# Reading a nanobody interface through its mutants

The target is carbamoyl-phosphate synthase (glutamine-hydrolyzing) from Eubacteriales, possibly just one domain of it.

Target sequence: MGIAKTFPDALYKGIIATGIKLPKKGGAILMTVRDTDKPELIQLAEEFEKLGFELYATGKTANMLNNQGIATNAVKKIGEGEPNLLDLIESGKISLIINTPTKGRKPERDGFKIRRKAVEMSIPCLTSLDTARAVLECIKLGKNEKDLGVLDLSVFNN

Starting nanobody (VHH) sequence: QVQLVESGGGSVQAGGSLRLSCAASGSIDRRLLMAWFRQAPGKGREGVAVIDSGTLYADAVKGRFTISQDNAKNTLYLQMNSLKPEDTAMYYCAARRAALNPELSLEENFLRYWGQGTQVTVSS

The two are predicted to dock like this:
Amino acid sequence: MGIAKTFPDALYKGIIATGIKLPKKGGAILMTVRDTDKPELIQLAEEFEKLGFELYATGKTANMLNNQGIATNAVKKIGEGEPNLLDLIESGKISLIINTPTKGRKPERDGFKIRRKAVEMSIPCLTSLDTARAVLECIKLGKNEKDLGVLDLSVFNN
Amino acid sequence: QVQLVESGGGSVQAGGSLRLSCAASGSIDRRLLMAWFRQAPGKGREGVAVIDSGTLYADAVKGRFTISQDNAKNTLYLQMNSLKPEDTAMYYCAARRAALNPELSLEENFLRYWGQGTQVTVSS
Repeated sequence: MGIAKTFPDALYKGIIATGIKLPKKGGAILMTVRDTDKPELIQLAEEFEKLGFELYATGKTANMLNNQGIATNAVKKIGEGEPNLLDLIESGKISLIINTPTKGRKPERDGFKIRRKAVEMSIPCLTSLDTARAVLECIKLGKNEKDLGVLDLSVFNN
Repeated sequence: QVQLVESGGGSVQAGGSLRLSCAASGSIDRRLLMAWFRQAPGKGREGVAVIDSGTLYADAVKGRFTISQDNAKNTLYLQMNSLKPEDTAMYYCAARRAALNPELSLEENFLRYWGQGTQVTVSS
């Protein structure tokens, strides 16, 4: 019978159908977003922190979140020395990546490397804040998913 | 969730010293990054000092004030030496959850939890 009765339940089933693996509470989230997304990210990051997630971010994103009192571990960008965000992803610590595209040759190259590494490590990589909000709401409802869920998050970008 | 209680304020003549204390209690689920702020009459609240793995001081207090922390007791201190009348203010303890490698800031929004404040008055 499994008919979804509410919008949150339907959203959960939609996320599972796309293969996104929901991170468990207490996991770590890596965030690197374009400047225009930074204001909206503040609310999302605060909610993730309140749920017990450990937050990591690069550059202006980390500074902005910390300047809002949101505990965010700063990590170096690619090319800023070691350890950088690729090393962090390879460590296995990160259970969710939020990377919204930034225009420019280097940011587009770096975004590609992040998404490729995420696929290699089977880590969900969300490329829009709308999707990140949907994932957050599903976690708040207590739903967990064991899917190998990074099934083509790149399709949503392309 | 986190309560902060300041003590050690009072009146002192210019050139004198005071030591402020702040006790943190409540639901402390991870190490706190802590700070002192102050608000002089008719002015906005301004950062004085922040401590984590390192320290950051406002220019106006460098060399005169020393922030320190006792993590075992969740207690923050501010040693204030060579006090000036312009140091007269309500002094607030502030805190947030610690993180790795944050760029320390004296901005008010960098902190999450606030105490009620303790008055420091420096007469000329």

The site spanned the target's helical residues Glu46, Asn63, Asn66 and Gln68, a loop from Gly69 to Thr72, and strand residues Asn73 and Ala74. The starting nanobody engaged it through CDR3. Numbering runs sequentially along each chain, without an antibody scheme.

All structures and changes in binding described here were predicted by computation, not measured. Every substitution was made in the nanobody, and each mutant was compared with its parent, the best design up to that point.

## 1. R112Y

Arg112 in CDR3 formed a salt bridge with target Glu46 and hydrogen bonds to the backbone of target Gln68 and Gly69. The calculation disfavored tyrosine here. The mutant could not be placed reliably on the target, so its contacts are unknown, but a neutral ring cannot supply arginine's charge pairing.

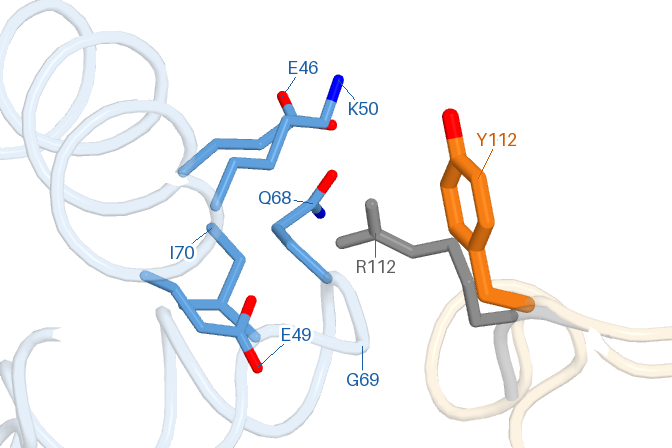
R112Y laid onto the parent's pose near target Glu46, Gln68 and Gly69, with the old side chain gray, the new one orange and target residues blue. Each close-up shows one of several predicted models, with close polar atoms joined by dashes; the description keeps to bonds found in a majority of the models.

## 2. F110S

Phe110, also in CDR3, rested against target Asn66. With serine, computed binding went down, and the binding mode became uncertain. So small a side chain probably left uncovered the surface that the ring had shielded.

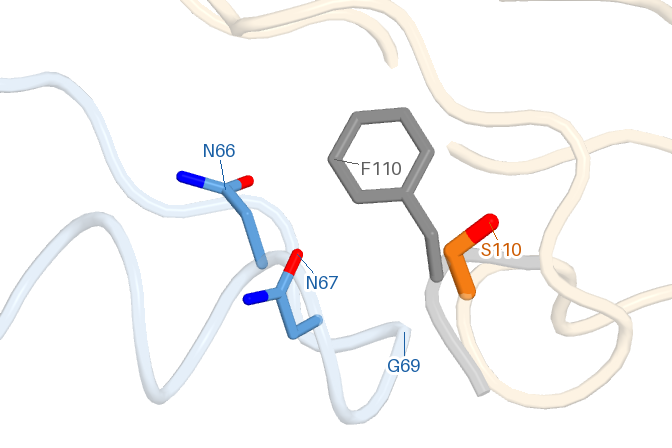
F110S beside target Asn66, Asn67 and Gly69.

## 3. A99R + N101L + F110L

Within CDR3, Ala99 lay against target Ala71, Thr72 and Asn73, Asn101 grazed target Ala74, and Phe110 covered target Asn66. This mutant was expected to be a weaker binder. No dependable pose emerged. Arginine may have crowded the space that alanine fitted, although any of the three substitutions could have contributed.

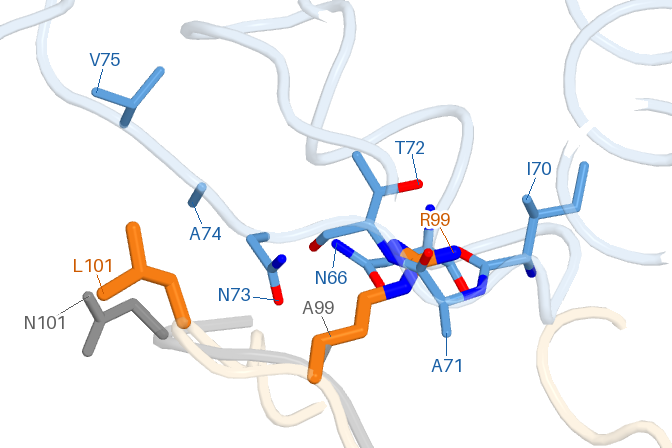
A99R and N101L laid onto the parent's pose along target Ala71 to Ala74.

## 4. L100I + E107S

Leu100 in CDR3 leaned on target Asn73, hydrogen-bonded to it through the backbone, and paired backbone to backbone with target Ala74. Glu107, farther along the loop, had no lasting contact. The calculation favored the pair, and this mutant became the parent.

Ile100 kept both Asn73 interactions, though the Ala74 bond was absent from this model, and Ser107 made no steady contact. The contacts do not explain the gain, and neither substitution can be credited alone.

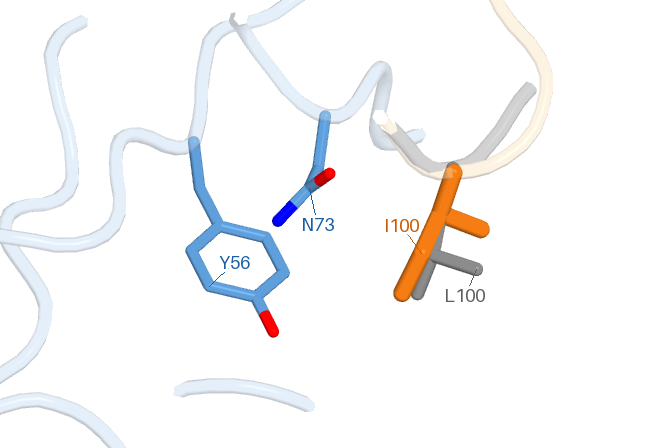
L100I near target Tyr56 and Asn73.

## 5. I100S + F110V

Ile100 held target Asn73 by close contact and a backbone hydrogen bond, while Phe110 lay on target Asn66. Computed binding fell sharply. The mutant's placement was unresolved, but shrinking both side chains plausibly removed buried surface at two separate points.

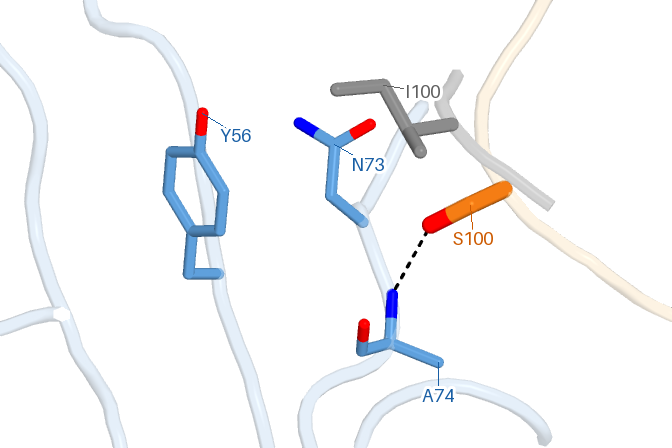
I100S near target Tyr56, Asn73 and Ala74.

## 6. F110H + R112E

Phe110 covered target Asn66. In this parent, Arg112 formed salt bridges with target Glu46 and Glu49 and a hydrogen bond to the target's Gly69 backbone. The mutant was strongly disfavored by the calculation and had no trustworthy pose. A glutamate facing two target glutamates would likely be repelled, though the more polar ring at 110 may also have mattered.

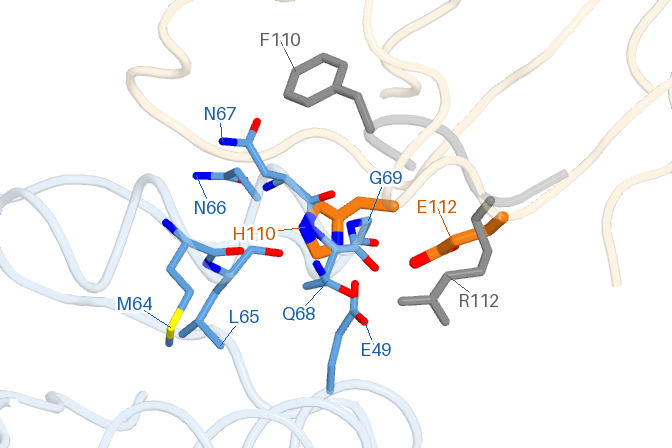
R112E and F110H laid onto the parent's pose near target Glu49, Asn66 and Gly69.

## 7. L33A + R97Y + F110Y

Leu33 in CDR1 had no stable target contact. In CDR3, Arg97 brushed target Glu49 and Ala71, and Phe110 met target Asn66. A much weaker binder was expected, and its orientation was left unclear. Lost charge near Glu49, an added hydroxyl at 110 or altered packing within the nanobody could each have been responsible.

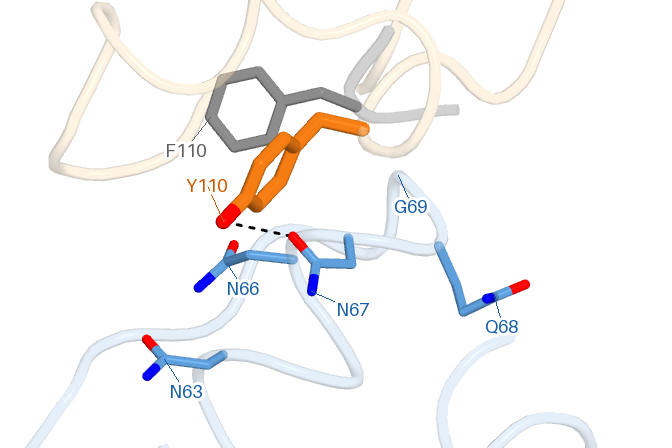
F110Y near target Asn63, Asn66 and Gly69.

## 8. R97W + E103T + S105T

Arg97 lightly touched target Glu49 and Ala71. Elsewhere in CDR3, Glu103 hydrogen-bonded to target Asn63, and Ser105 skimmed target Asn67. Computed binding went down. Without a reliable pose, one can only suggest that threonine was too short to reach Asn63, or that tryptophan suited the acidic neighborhood less well than arginine.

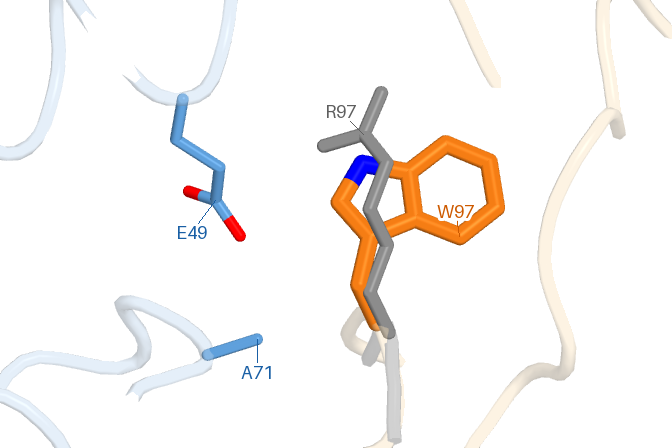
R97W near target Glu49 and Ala71.

## 9. A99L + P102W

Ala99 sat against target Ala71 and Thr72, and Pro102 in CDR3 only just reached target Asn66. The calculation strongly disfavored this combination and gave no settled complex. Both substitutions added bulk close to the target, which may have kept the loop from seating.

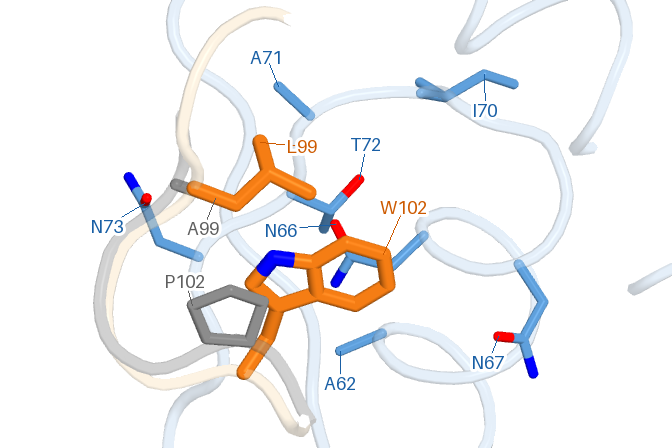
A99L and P102W laid onto the parent's pose near target Asn66, Ala71 and Thr72.

## 10. A99K + R112H

Ala99 touched target Ala71 and Thr72, while Arg112 engaged target Glu46, Glu49 and the Gly69 backbone. Computed binding dropped a long way, and the pose was uncertain. Histidine is shorter than arginine and mostly neutral, so it probably could not keep the salt bridges. Lysine may also have been too large for position 99.

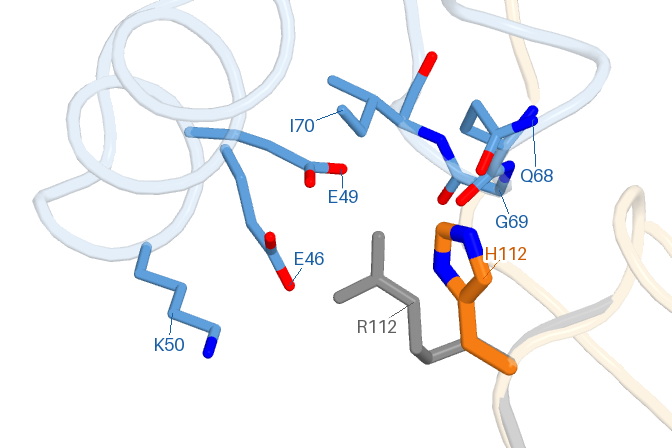
R112H laid onto the parent's pose near target Glu46, Glu49 and Gly69.

## 11. F110L

Phe110, the ring over target Asn66, was changed alone this time. The mutant was expected to be a far weaker binder and could not be positioned with confidence. Since leucine is also hydrophobic, the result suggests that the size and flat shape of phenylalanine mattered.

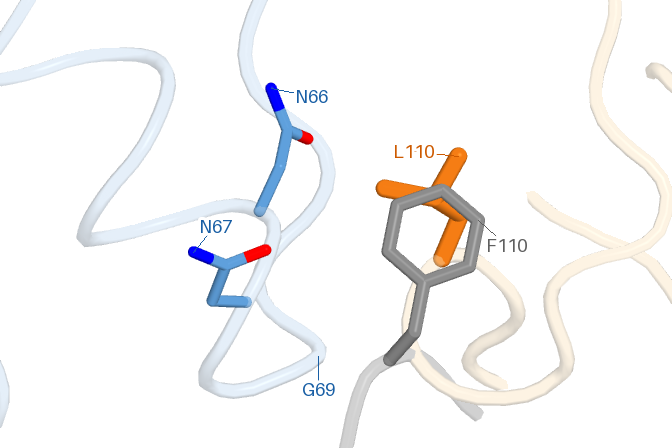
F110L beside target Asn66, Asn67 and Gly69.

## 12. N101T + F110Q

Asn101 had a marginal contact with target Ala74, and Phe110 lay against target Asn66. Computed binding went down steeply, with no credible pose to inspect. Flexible, polar glutamine was probably a poor stand-in for the ring, consistent with the single substitutions at 110, although threonine's share is unknown.

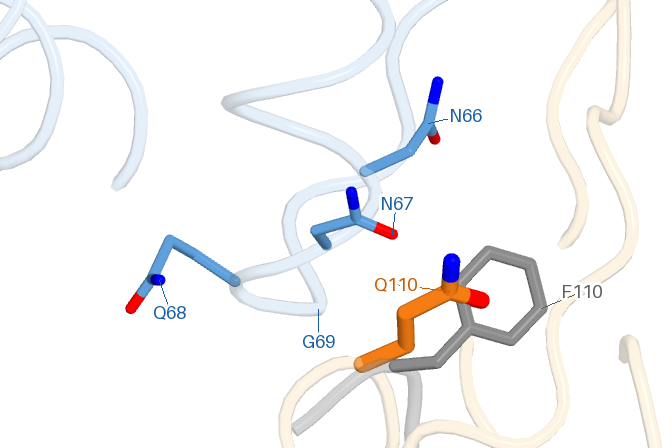
F110Q laid onto the parent's pose near target Asn66 to Gly69.

## 13. P102V

Pro102 sat at the edge of target Asn66, hardly in contact. Valine was strongly favored by the calculation, and the mutant became the parent, retaining L100I + E107S.

Val102 now nestled against Asn66, and nanobody Asn101 gained a hydrogen bond to the backbone of target Ala74. Removing proline's ring may have let the loop settle closer, with a compact branched side chain filling the gap. The earlier tryptophan may have been too large, though it was never tried alone.

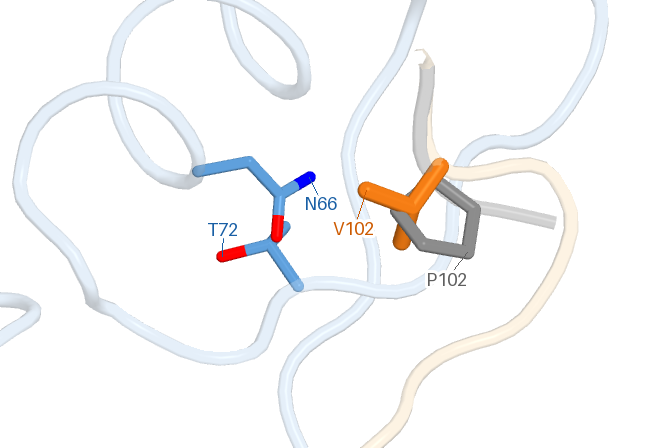
P102V near target Asn66 and Thr72.

## 14. A98K + I100K + E108P

In CDR3, Ala98 grazed target Ala71, and Glu108 had no steady contact. Ile100 lay on target Asn73 and, in this parent, made backbone hydrogen bonds with both Asn73 and Ala74. The mutant was expected to be a stronger binder, and all three substitutions were carried forward.

Lys98 remained peripheral, and Pro108 stayed clear of the target. Lys100 preserved the isoleucine's interactions but brought a like charge close to target Lys93. Nanobody Arg112 regained a salt bridge with target Glu46 that the parent's model had lacked. The more positive loop may have suited the target's glutamates, or proline may have steadied it; the effects cannot be separated.

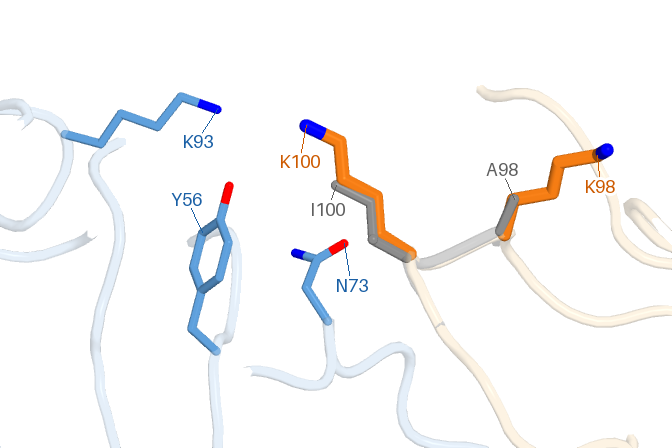
I100K and A98K, with target Tyr56, Asn73 and Lys93.

## 15. K100L

Lys100 rested on target Asn73 and made backbone bonds with Asn73 and Ala74, close to positively charged target Lys93. On returning to leucine, computed binding went down. Leu100 kept the same interactions and removed the like-charge pairing, so the contacts do not account for the loss. Relieving an apparent repulsion did not guarantee a better prediction.

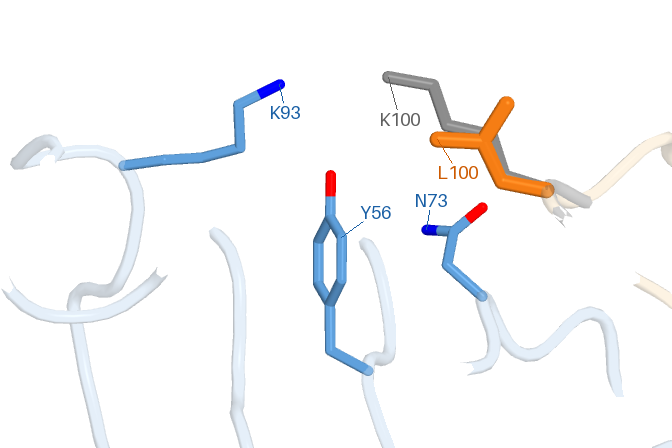
K100L near target Tyr56, Asn73 and Lys93.

## 16. R96K

Arg96 in CDR3 lay against target Asn66 and hydrogen-bonded to both its side chain and its backbone. The calculation disfavored lysine.

Lys96 kept one hydrogen bond to Asn66 but lost the backbone bond and leaned on target Gly69 instead. The salt bridge from nanobody Arg112 to target Glu46 also disappeared. Charge alone was apparently insufficient: arginine's broad guanidinium group can reach several acceptors more readily than lysine's single amine.

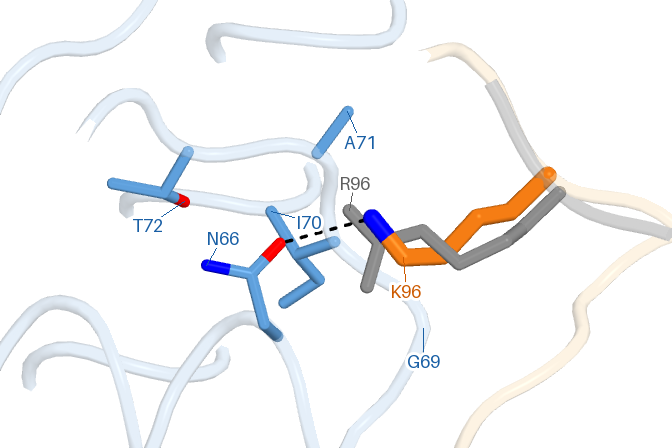
R96K near target Asn66 and Gly69 to Thr72.

## 17. A99I + R112I

Ala99 fitted against target Ala71, Thr72 and Asn73, and Arg112 engaged target Glu46 and the Gly69 backbone. A much weaker binder was expected, and no reliable arrangement was found. Isoleucine offers neither charge nor side-chain hydrogen bonds at 112, and it may have been too bulky at 99.

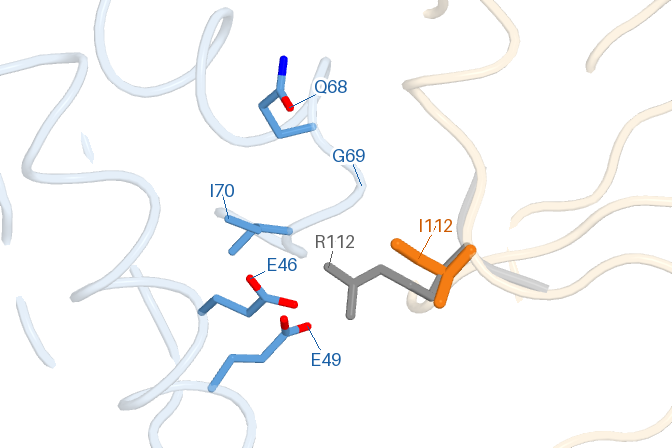
R112I laid onto the parent's pose near target Glu46, Glu49 and Gly69.

## 18. R112Y

This substitution was revisited in the current parent, where Arg112 paired with target Glu46 and hydrogen-bonded to the target's Gly69 backbone. Computed binding fell markedly, again without a dependable pose. The changes accumulated elsewhere in CDR3 apparently had not made these interactions dispensable.

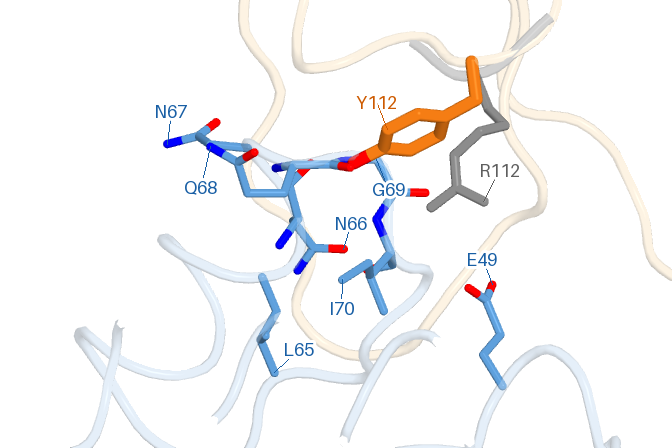
R112Y laid onto the parent's pose near target Glu49, Gln68 and Gly69.

## What the target asks of a binder

The best design was mutant 14, carrying A98K + L100K + P102V + E107S + E108P relative to the start. It was expected to be a far stronger binder than the starting nanobody, with moderate confidence in its modelled interface.

Final sequence: QVQLVESGGGSVQAGGSLRLSCAASGSIDRRLLMAWFRQAPGKGREGVAVIDSGTLYADAVKGRFTISQDNAKNTLYLQMNSLKPEDTAMYYCAARRKAKNVELSLSPNFLRYWGQGTQVTVSS

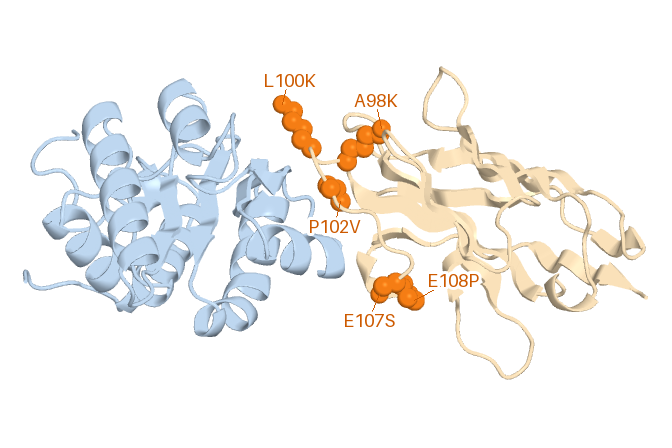
The final complex, with the target pale blue, the nanobody pale orange and side chains that differ from the start as orange spheres.

The predictions favored surrounding target Asn66 with three CDR3 side chains: arginine at 96 for hydrogen bonds, compact valine at 102, and phenylalanine at 110. They also favored arginine at 112, bridging target Glu46 and the Gly69 backbone, with nanobody Asn109 pairing backbone to backbone with Gly69.

Along target Ala71 to Ala74, the preferred arrangement had small Ala99, Lys100 making backbone hydrogen bonds, and Asn101 reaching the Ala74 backbone. Lysine outperformed leucine at 100 in the calculation, despite nearby target Lys93.

The predictions argued against replacing Phe110, removing or reversing the charge at 112, swapping Arg96 for lysine, and keeping proline at 102. Larger residues at 99 also look risky, although they were only tried alongside other substitutions.